Side chain replacements in a minibinder against a MarR family regulator

The target is a DNA-binding MarR family transcriptional regulator from Actinomycetes, possibly one domain of the full protein: MTANSAWEALMAAHATLSREFATQDTWRELSRREYDAVYTLSKCPAPISVSELHRHVLLSQPALSRLVDRLVERGLVQRSADPGDGRVVLVSLTDHGRDTQRHVGRQHARNVARAVTSRLSPEELGQLEALCRKLALRTSA

The starting minibinder has 68 residues: SEEEEEEIADLIEEFWDSLGRFKFDYRRENADSDSDSESEEEFERAFFRFFLRTLIELLREITRILRR

Predicted starting complex, target first:
Amino acid sequence: MTANSAWEALMAAHATLSREFATQDTWRELSRREYDAVYTLSKCPAPISVSELHRHVLLSQPALSRLVDRLVERGLVQRSADPGDGRVVLVSLTDHGRDTQRHVGRQHARNVARAVTSRLSPEELGQLEALCRKLALRTSA
Amino acid sequence: SEEEEEEIADLIEEFWDSLGRFKFDYRRENADSDSDSESEEEFERAFFRFFLRTLIELLREITRILRR
């Protein structure tokens, strides 16, 4: 019962914070789904296929394809041919796309920082760290 | 303070970068097996362990900043 309650409380906190973040003007420049795609591309050291990008985002293939088209039209994403297979189309960020990812990501990180520090004291953060250490120990009770 | 918020935002971005790189590297190393249910469970366990280790460090660093 207590473990189930704790898990439900974590899920509720995530839902509450997600709703708060969704109302912030951070997402005016990129929608959350656009940001997820752009963020994924920002972590790739090389261009990747749309099929590979699809594995990292929660969208149907047609929806992702349309989203990529819009990002290309906006100059945030670019297409290139795979050097090993010219039939394969790869996607990557442009310089403008990289700058946009950094800007939106930074605004979101600030909002997360504020949400955490406004809710939890340094003592409570230390308690949370200790609890995370216990969860990371597979053999501890 | 706003200076502390900026420092914490830096830590949060590094936290997200670490998680994103872990997922990307893991999936590249295990591309052929990603679709199996056993492979998905193994990924989830590996990712959860990495997430906790990285979260622990993030929380420690945030606490250090706030206690200065």
């Amino acid at each position: 019962m207590t473990a189930n309650s704790a898990w439900e409380a974590l899920m509720a906190a995530h839902a509450t914070l997600s709703r708060e973040f969704a109302t912030q003007d951070t997402w005016r420049e990129l929608s959350r789904r656009e940001y997820d795609a752009v963020y994924t591309l920002s972590k790739c050291p090389a261009p990747i296929s749309v099929s590979e990008l699809h594995r990292h985002v929660l969208l149907s293939q047609p929806a992702l394809s349309r989203l990529v088209d819009r990002l290309v039209e906006r100059g945030l994403v670019q297409r290139s041919a795979d050097p090993g297979d010219g039939r394969v189309v790869l996607v990557s960020l442009t310089d403008h796309g990289r700058d946009t990812q950094r800007h939106v990501g930074r605004q979101h990180a600030r909002n997360v920082a504020r949400a955490v520090t406004s809710r939890l004291s340094p003592e409570e953060l230390g308690q949370l760290e200790a609890l995370c250490r216990k969860l990371a120990l597979r053999t501890s009770a | 303070s706003e200076e502390e918020e900026e420092e914490i935002a830096d830590l949060i971005e590094e936290f997200w970068d670490s998680l994103g790189r872990f997922k990307f590297d893991y999936r590249r190393e295990n591309a052929d097996s990603d679709s199996d249910s056993e492979s998905e469970e193994e990924f989830e366990r590996a990712f959860f362990r990495f997430f906790l280790r990285t979260l622990i460090e993030l929380l420690r660093e945030i606490t250090r900043i706030l206690r200065r």

The site is largely helical. The binder's first helix lies across the target's A109, V112 and A113, beside the positively charged R106, R110 and R114, and continues toward Y39, K43 and H56. Its second helix follows the target from T117 and P122 through L128 and C132 to A136. The structures and outcomes here all come from computer prediction, and no binding has been measured. Each design is built on the current lead and compared with it, beginning with the starting sequence.

The first design is D34Y+L52M. The binder's D34 is a loop residue with no steady target contact, while its L52, in the second helix, rests against the target's C132, L135 and A136. The predicted effect is neutral, so the starting sequence stays. Y34 finds no lasting partner, and M52 keeps C132 and A136 but loses L135. Binder L55 also leaves C132. Methionine, flexible and similar in size, seems an adequate substitute for leucine here.

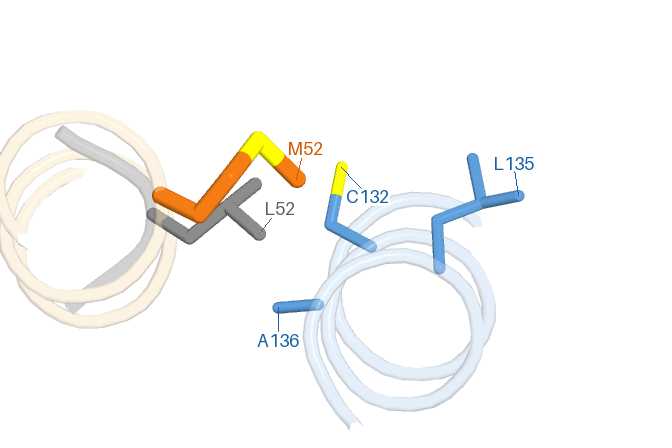
L52M beside target C132, L135 and A136, with the old side chain in gray, the new one in orange and target residues in blue. Only one of the repeated predictions is pictured each time, with dashes for its possible hydrogen bonds; only those that persist from model to model count as bonds in the text.

Next is E13L+E44Q. E13, in the first helix, lies against target R106 and A109 and forms a salt bridge with R106. E44, in the second, has no regular contact. The pair is predicted to stabilize the complex and becomes the current lead, so both replacements carry forward. L13 gives up the salt bridge but covers G105 as well as R106 and A109, while Q44 stays off the target. Leucine plausibly suits a patch made of small residues and the nonpolar stem of an arginine, though neither replacement is tested alone.

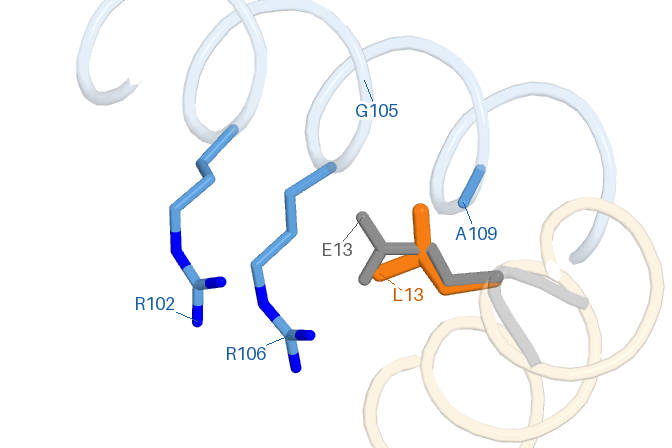
E13L with target R102, G105, R106 and A109.

D17M replaces a first-helix aspartate that has a salt bridge with target K43 and a backbone hydrogen bond with Y39. This design ranks far lower, and the prediction cannot place the binder with confidence. Methionine offers the lysine no opposite charge, so the lost salt bridge is the likely cause.

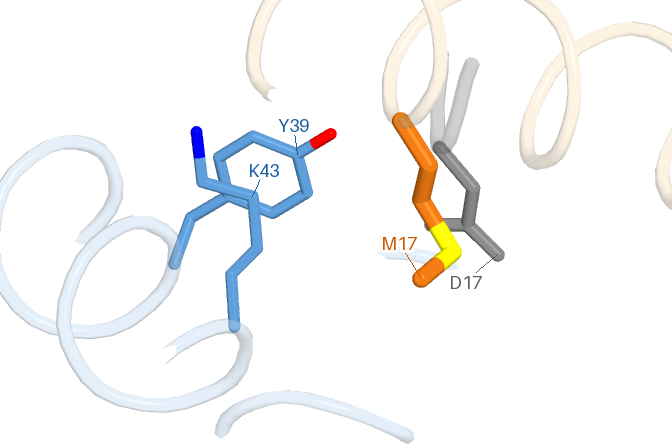
D17M with target Y39 and K43.

In F24T+R49Y, the outgoing F24 sits against target C44 and P45 late in the first helix, and R49 in the second only grazes T139. The ranking hardly moves, and the lead is unchanged. T24 touches K43 instead, and Y49 brushes L135 and A136. Binder D17 loses its hydrogen bond with Y39, and binder L52 its contact with C132. The large ring at position 24 appears dispensable, at least in this combination.

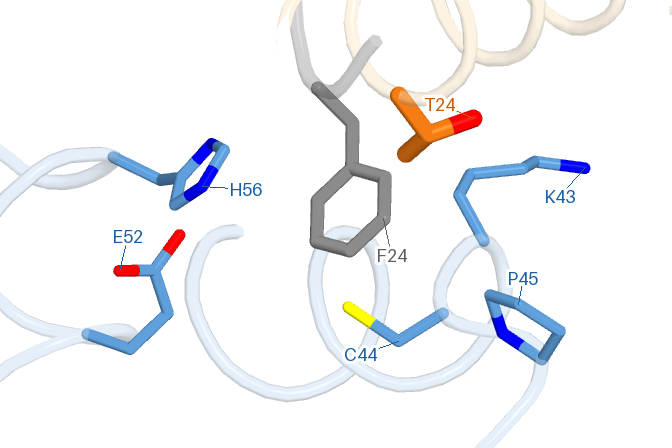
F24T with target K43, C44, P45, E52 and H56.

I8G+I12V alters neighboring turns of the first helix, where I8 meets target A113 and I12 spans A109, V112 and A113. The predicted effect is strongly negative, and no reliable bound arrangement emerges. Both replacements remove nonpolar bulk from a surface whose short side chains probably need the binder to reach toward them. Glycine also tends to loosen a helix, and the shares of the two cannot be separated.

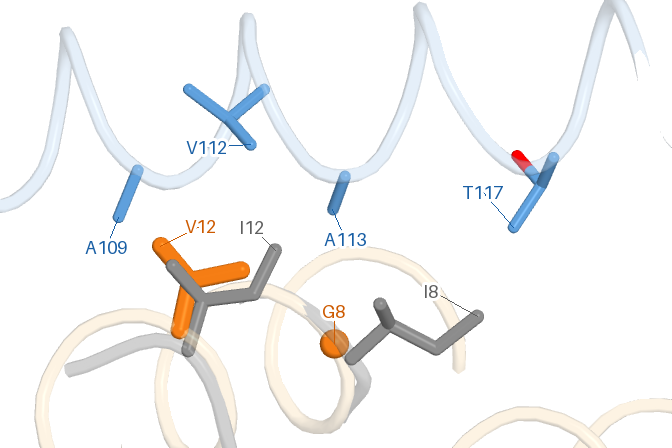
I8G+I12V with target A109, V112, A113 and T117.

Then comes W16F+Q44E. The first-helix W16 covers target H108, A109 and V112 and has a backbone hydrogen bond with Y39. Q44, which has no steady contact, returns to its original glutamate. This combination is expected to hurt. F16 retains H108 and the hydrogen bond but no longer reaches A109 or V112, and E44 gains no partner. A salt bridge that binder D34 makes with target R55 in the lead is among the other losses. The smaller ring probably leaves the patch underfilled, although the reversion may contribute.

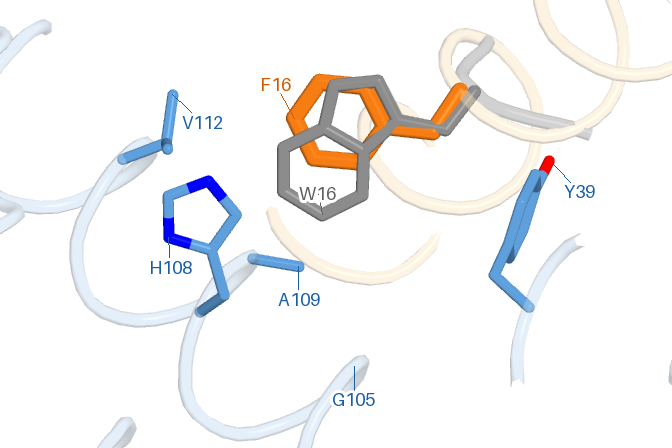
W16F with target Y39, G105, H108, A109 and V112.

L13Y+L52V changes one leucine in each helix: L13 on target G105, R106 and A109, and L52 on C132, L135 and A136. It is predicted to destabilize the complex considerably. Y13 adds a hydrogen bond to Q101 but leaves A109, while V52 holds only A136. Tyrosine may be too long to settle where leucine does, and valine too short to span its patch. Either or both could be responsible.

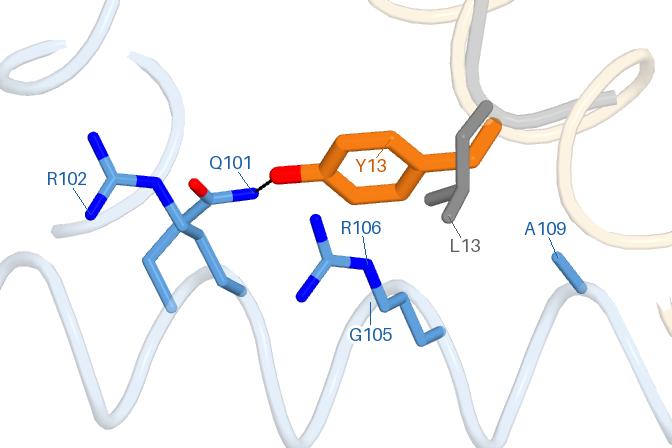
L13Y with target Q101, R102, G105, R106 and A109.

E5K+E6R reverses charges near the start of the first helix. E5 forms a salt bridge with target R114, and E6 does so with R106 and R110. The design ranks much lower and has no dependable placement on the target. Positive side chains would face a cluster of arginines, so attraction presumably turns into repulsion.

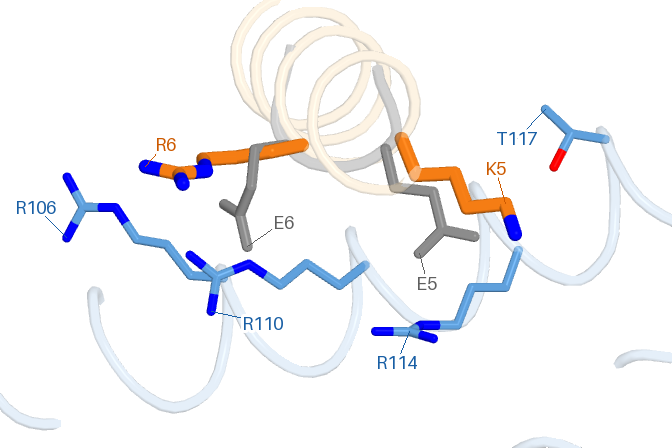
E5K+E6R with target R106, R110, R114 and T117.

With R27I, the residue being replaced lies near the end of the first helix and leans on target H56. No real change is predicted, and the lead stands. I27 touches the same histidine, suggesting that this contact needs some nonpolar surface more than it needs a charge. Binder D17 again loses its hydrogen bond with Y39, apparently at little cost.

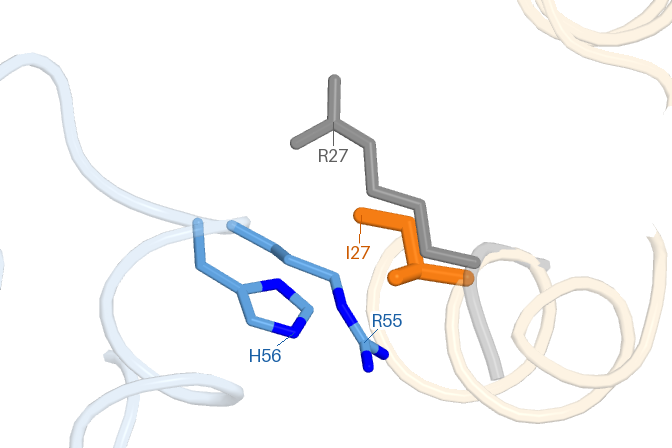
R27I with target R55 and H56.

R49Q revisits the second-helix arginine that just skims target T139. It ranks about level with the lead and is not carried forward. Q49 has no persistent contact. Together with the earlier tyrosine, this suggests a position at the rim of the interface with little influence.

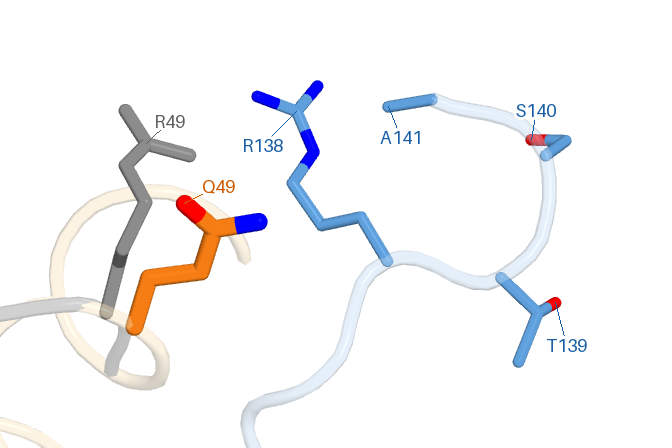
R49Q with target R138, T139, S140 and A141.

L52W+T63I enlarges side chains at well-separated points on the second helix. L52 contacts target C132, L135 and A136, and T63 contacts P122. The predicted effect is negative. W52 keeps C132 and A136 without L135, I63 trades P122 for L125, and binder L55 comes off C132. The neutral design with M52 also loses those L135 and C132 contacts, so they alone do not explain the drop. Tryptophan's rigid bulk or the shift at position 63 might.

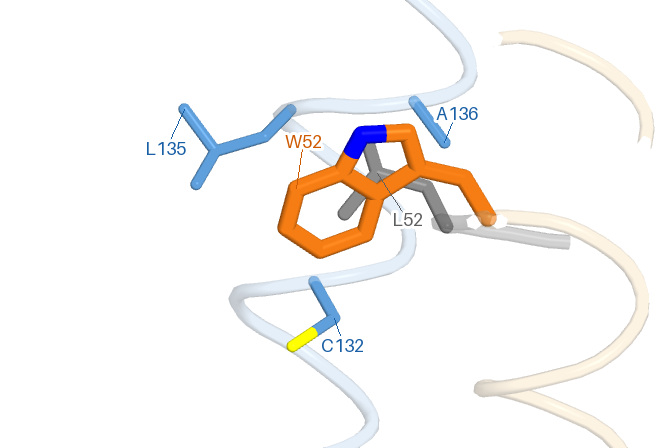
L52W with target C132, L135 and A136.

In E6Q+R28E, the binder gives up E6, the salt bridge partner of target R106 and R110, and R28, which lightly touches target I48 and E52 from the end of the first helix. This design ranks lower. Q6 still lies against R110 and hydrogen bonds to it, but the salt bridges are gone. E28 brings a negative charge near target E52, and binder D34 loses its bridge to target R55. A poorer charge match at either place could account for the result.

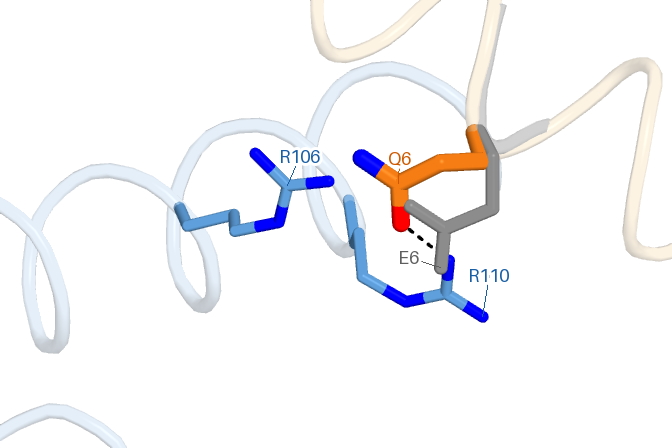
E6Q with target R106 and R110.

E6K+L52W combines the acid that pairs with target R106 and R110 and the leucine that lies over C132, L135 and A136. It is expected to hurt a great deal. K6 puts a positive charge next to R110, and W52 again misses L135. The drop is larger than with L52W+T63I, which points toward charge repulsion at position 6 without isolating it.

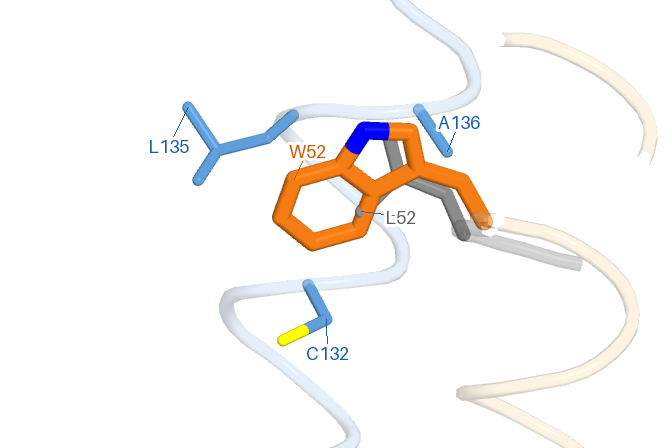
L52W with target C132, L135 and A136.

L55F acts on a second-helix leucine that touches target C132. It is expected neither to help nor to hurt, and the lead is retained. F55 keeps C132 and reaches L128 as well, while binder D17 drops its hydrogen bond with Y39. There seems to be room for a larger nonpolar group, but the extra contact brings no predicted gain.

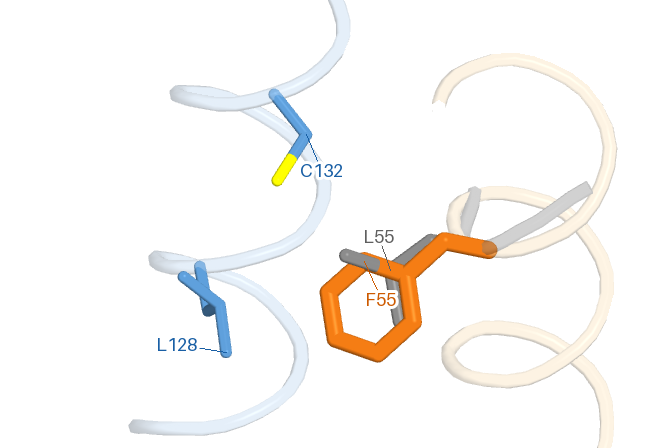
L55F with target L128 and C132.

L52R changes only the binder leucine on target C132, L135 and A136. This is predicted to destabilize the complex severely, leaving the binder's position uncertain. Arginine would bring a charge onto a nonpolar patch, where shedding its surrounding water is probably too costly. Of the alternatives seen at this position, only the leucine-like methionine appears in a design that holds its rank.

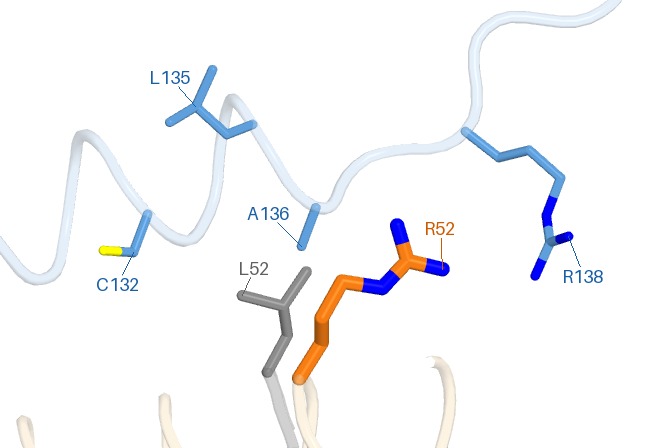
L52R with target C132, L135, A136 and R138.

L55N+R60D alters the middle of the second helix. L55 rests on target C132, and R60 forms a salt bridge with E129 while sitting close to the like-charged R133. The outcome is a far lower ranking, with no trustworthy model of the complex. Asparagine is polar where leucine and phenylalanine are both accepted, and aspartate could repel E129. Both also favor helices less than the residues they replace, so several causes are possible.

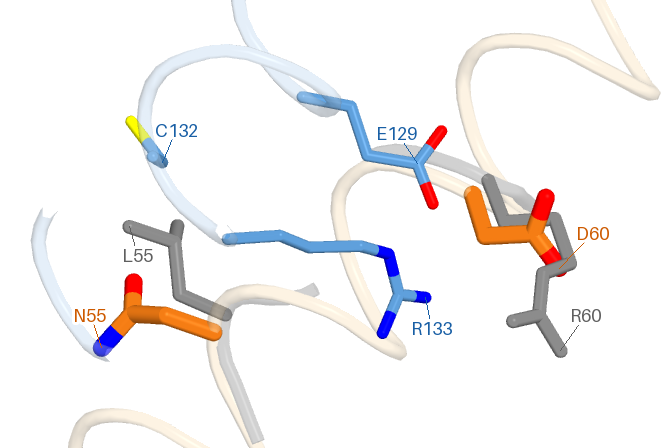
L55N+R60D with target E129, C132 and R133.

I56A trims a second-helix isoleucine that presses against target E129, C132 and R133. The replacement is expected to help, and this design becomes the current lead. A56 touches only R133, so added contact does not explain the gain. Alanine favors a helix more than the beta-branched isoleucine does, and it may also relieve crowding between the chains. Binder R60 still touches E129 in this model, but without the salt bridge.

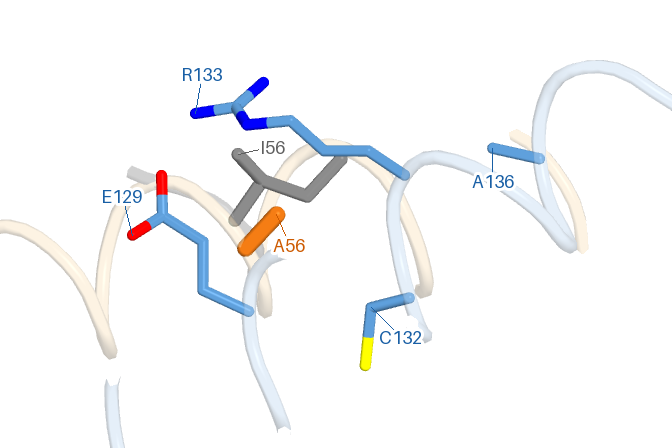
I56A with target E129, C132, R133 and A136.

The best design overall is therefore the starting sequence with E13L+E44Q+I56A. It ranks far higher than the start, and its interface is predicted with confidence: SEEEEEEIADLILEFWDSLGRFKFDYRRENADSDSDSESEEEFQRAFFRFFLRTLAELLREITRILRR

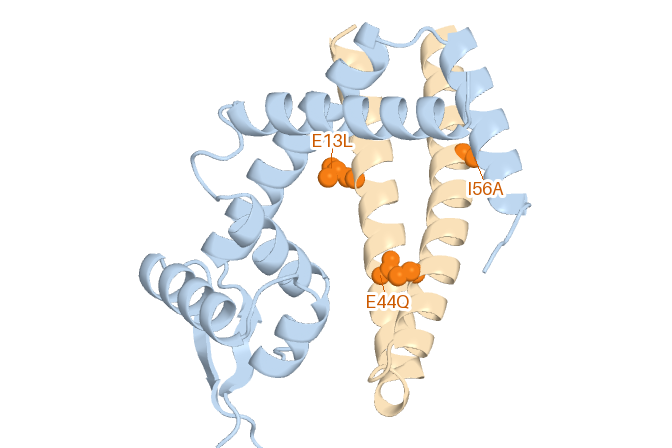
The whole final complex, with the target in pale blue, the binder in pale orange and side chains that differ from the start as orange spheres.

Against this target, the predictions favor a first helix with nonpolar residues bordered by acids. Binder I8, I12, L13 and W16 cover the target surface from G105 to A113, while E5, E6 and D10 meet its arginines and D17 meets K43. Designs that shrink I8 and I12, or W16, rank lower, as do those that remove the negative charge at position 6 or 17. Apart from D17M, that evidence comes from paired replacements.

On the second helix, they favor a medium-sized nonpolar side chain at binder position 52, leucine or phenylalanine at 55, and alanine over isoleucine at 56. Binder L59, L66 and R67 extend the interface toward target P122 but are never varied, and positions 24, 27, 34 and 49 look tolerant of the changes tried. The things to avoid, going by these predictions, are positive charge facing the target's arginine cluster, charged or polar groups on the patch around its C132, and the assumption that a bigger side chain or an extra contact must improve a design.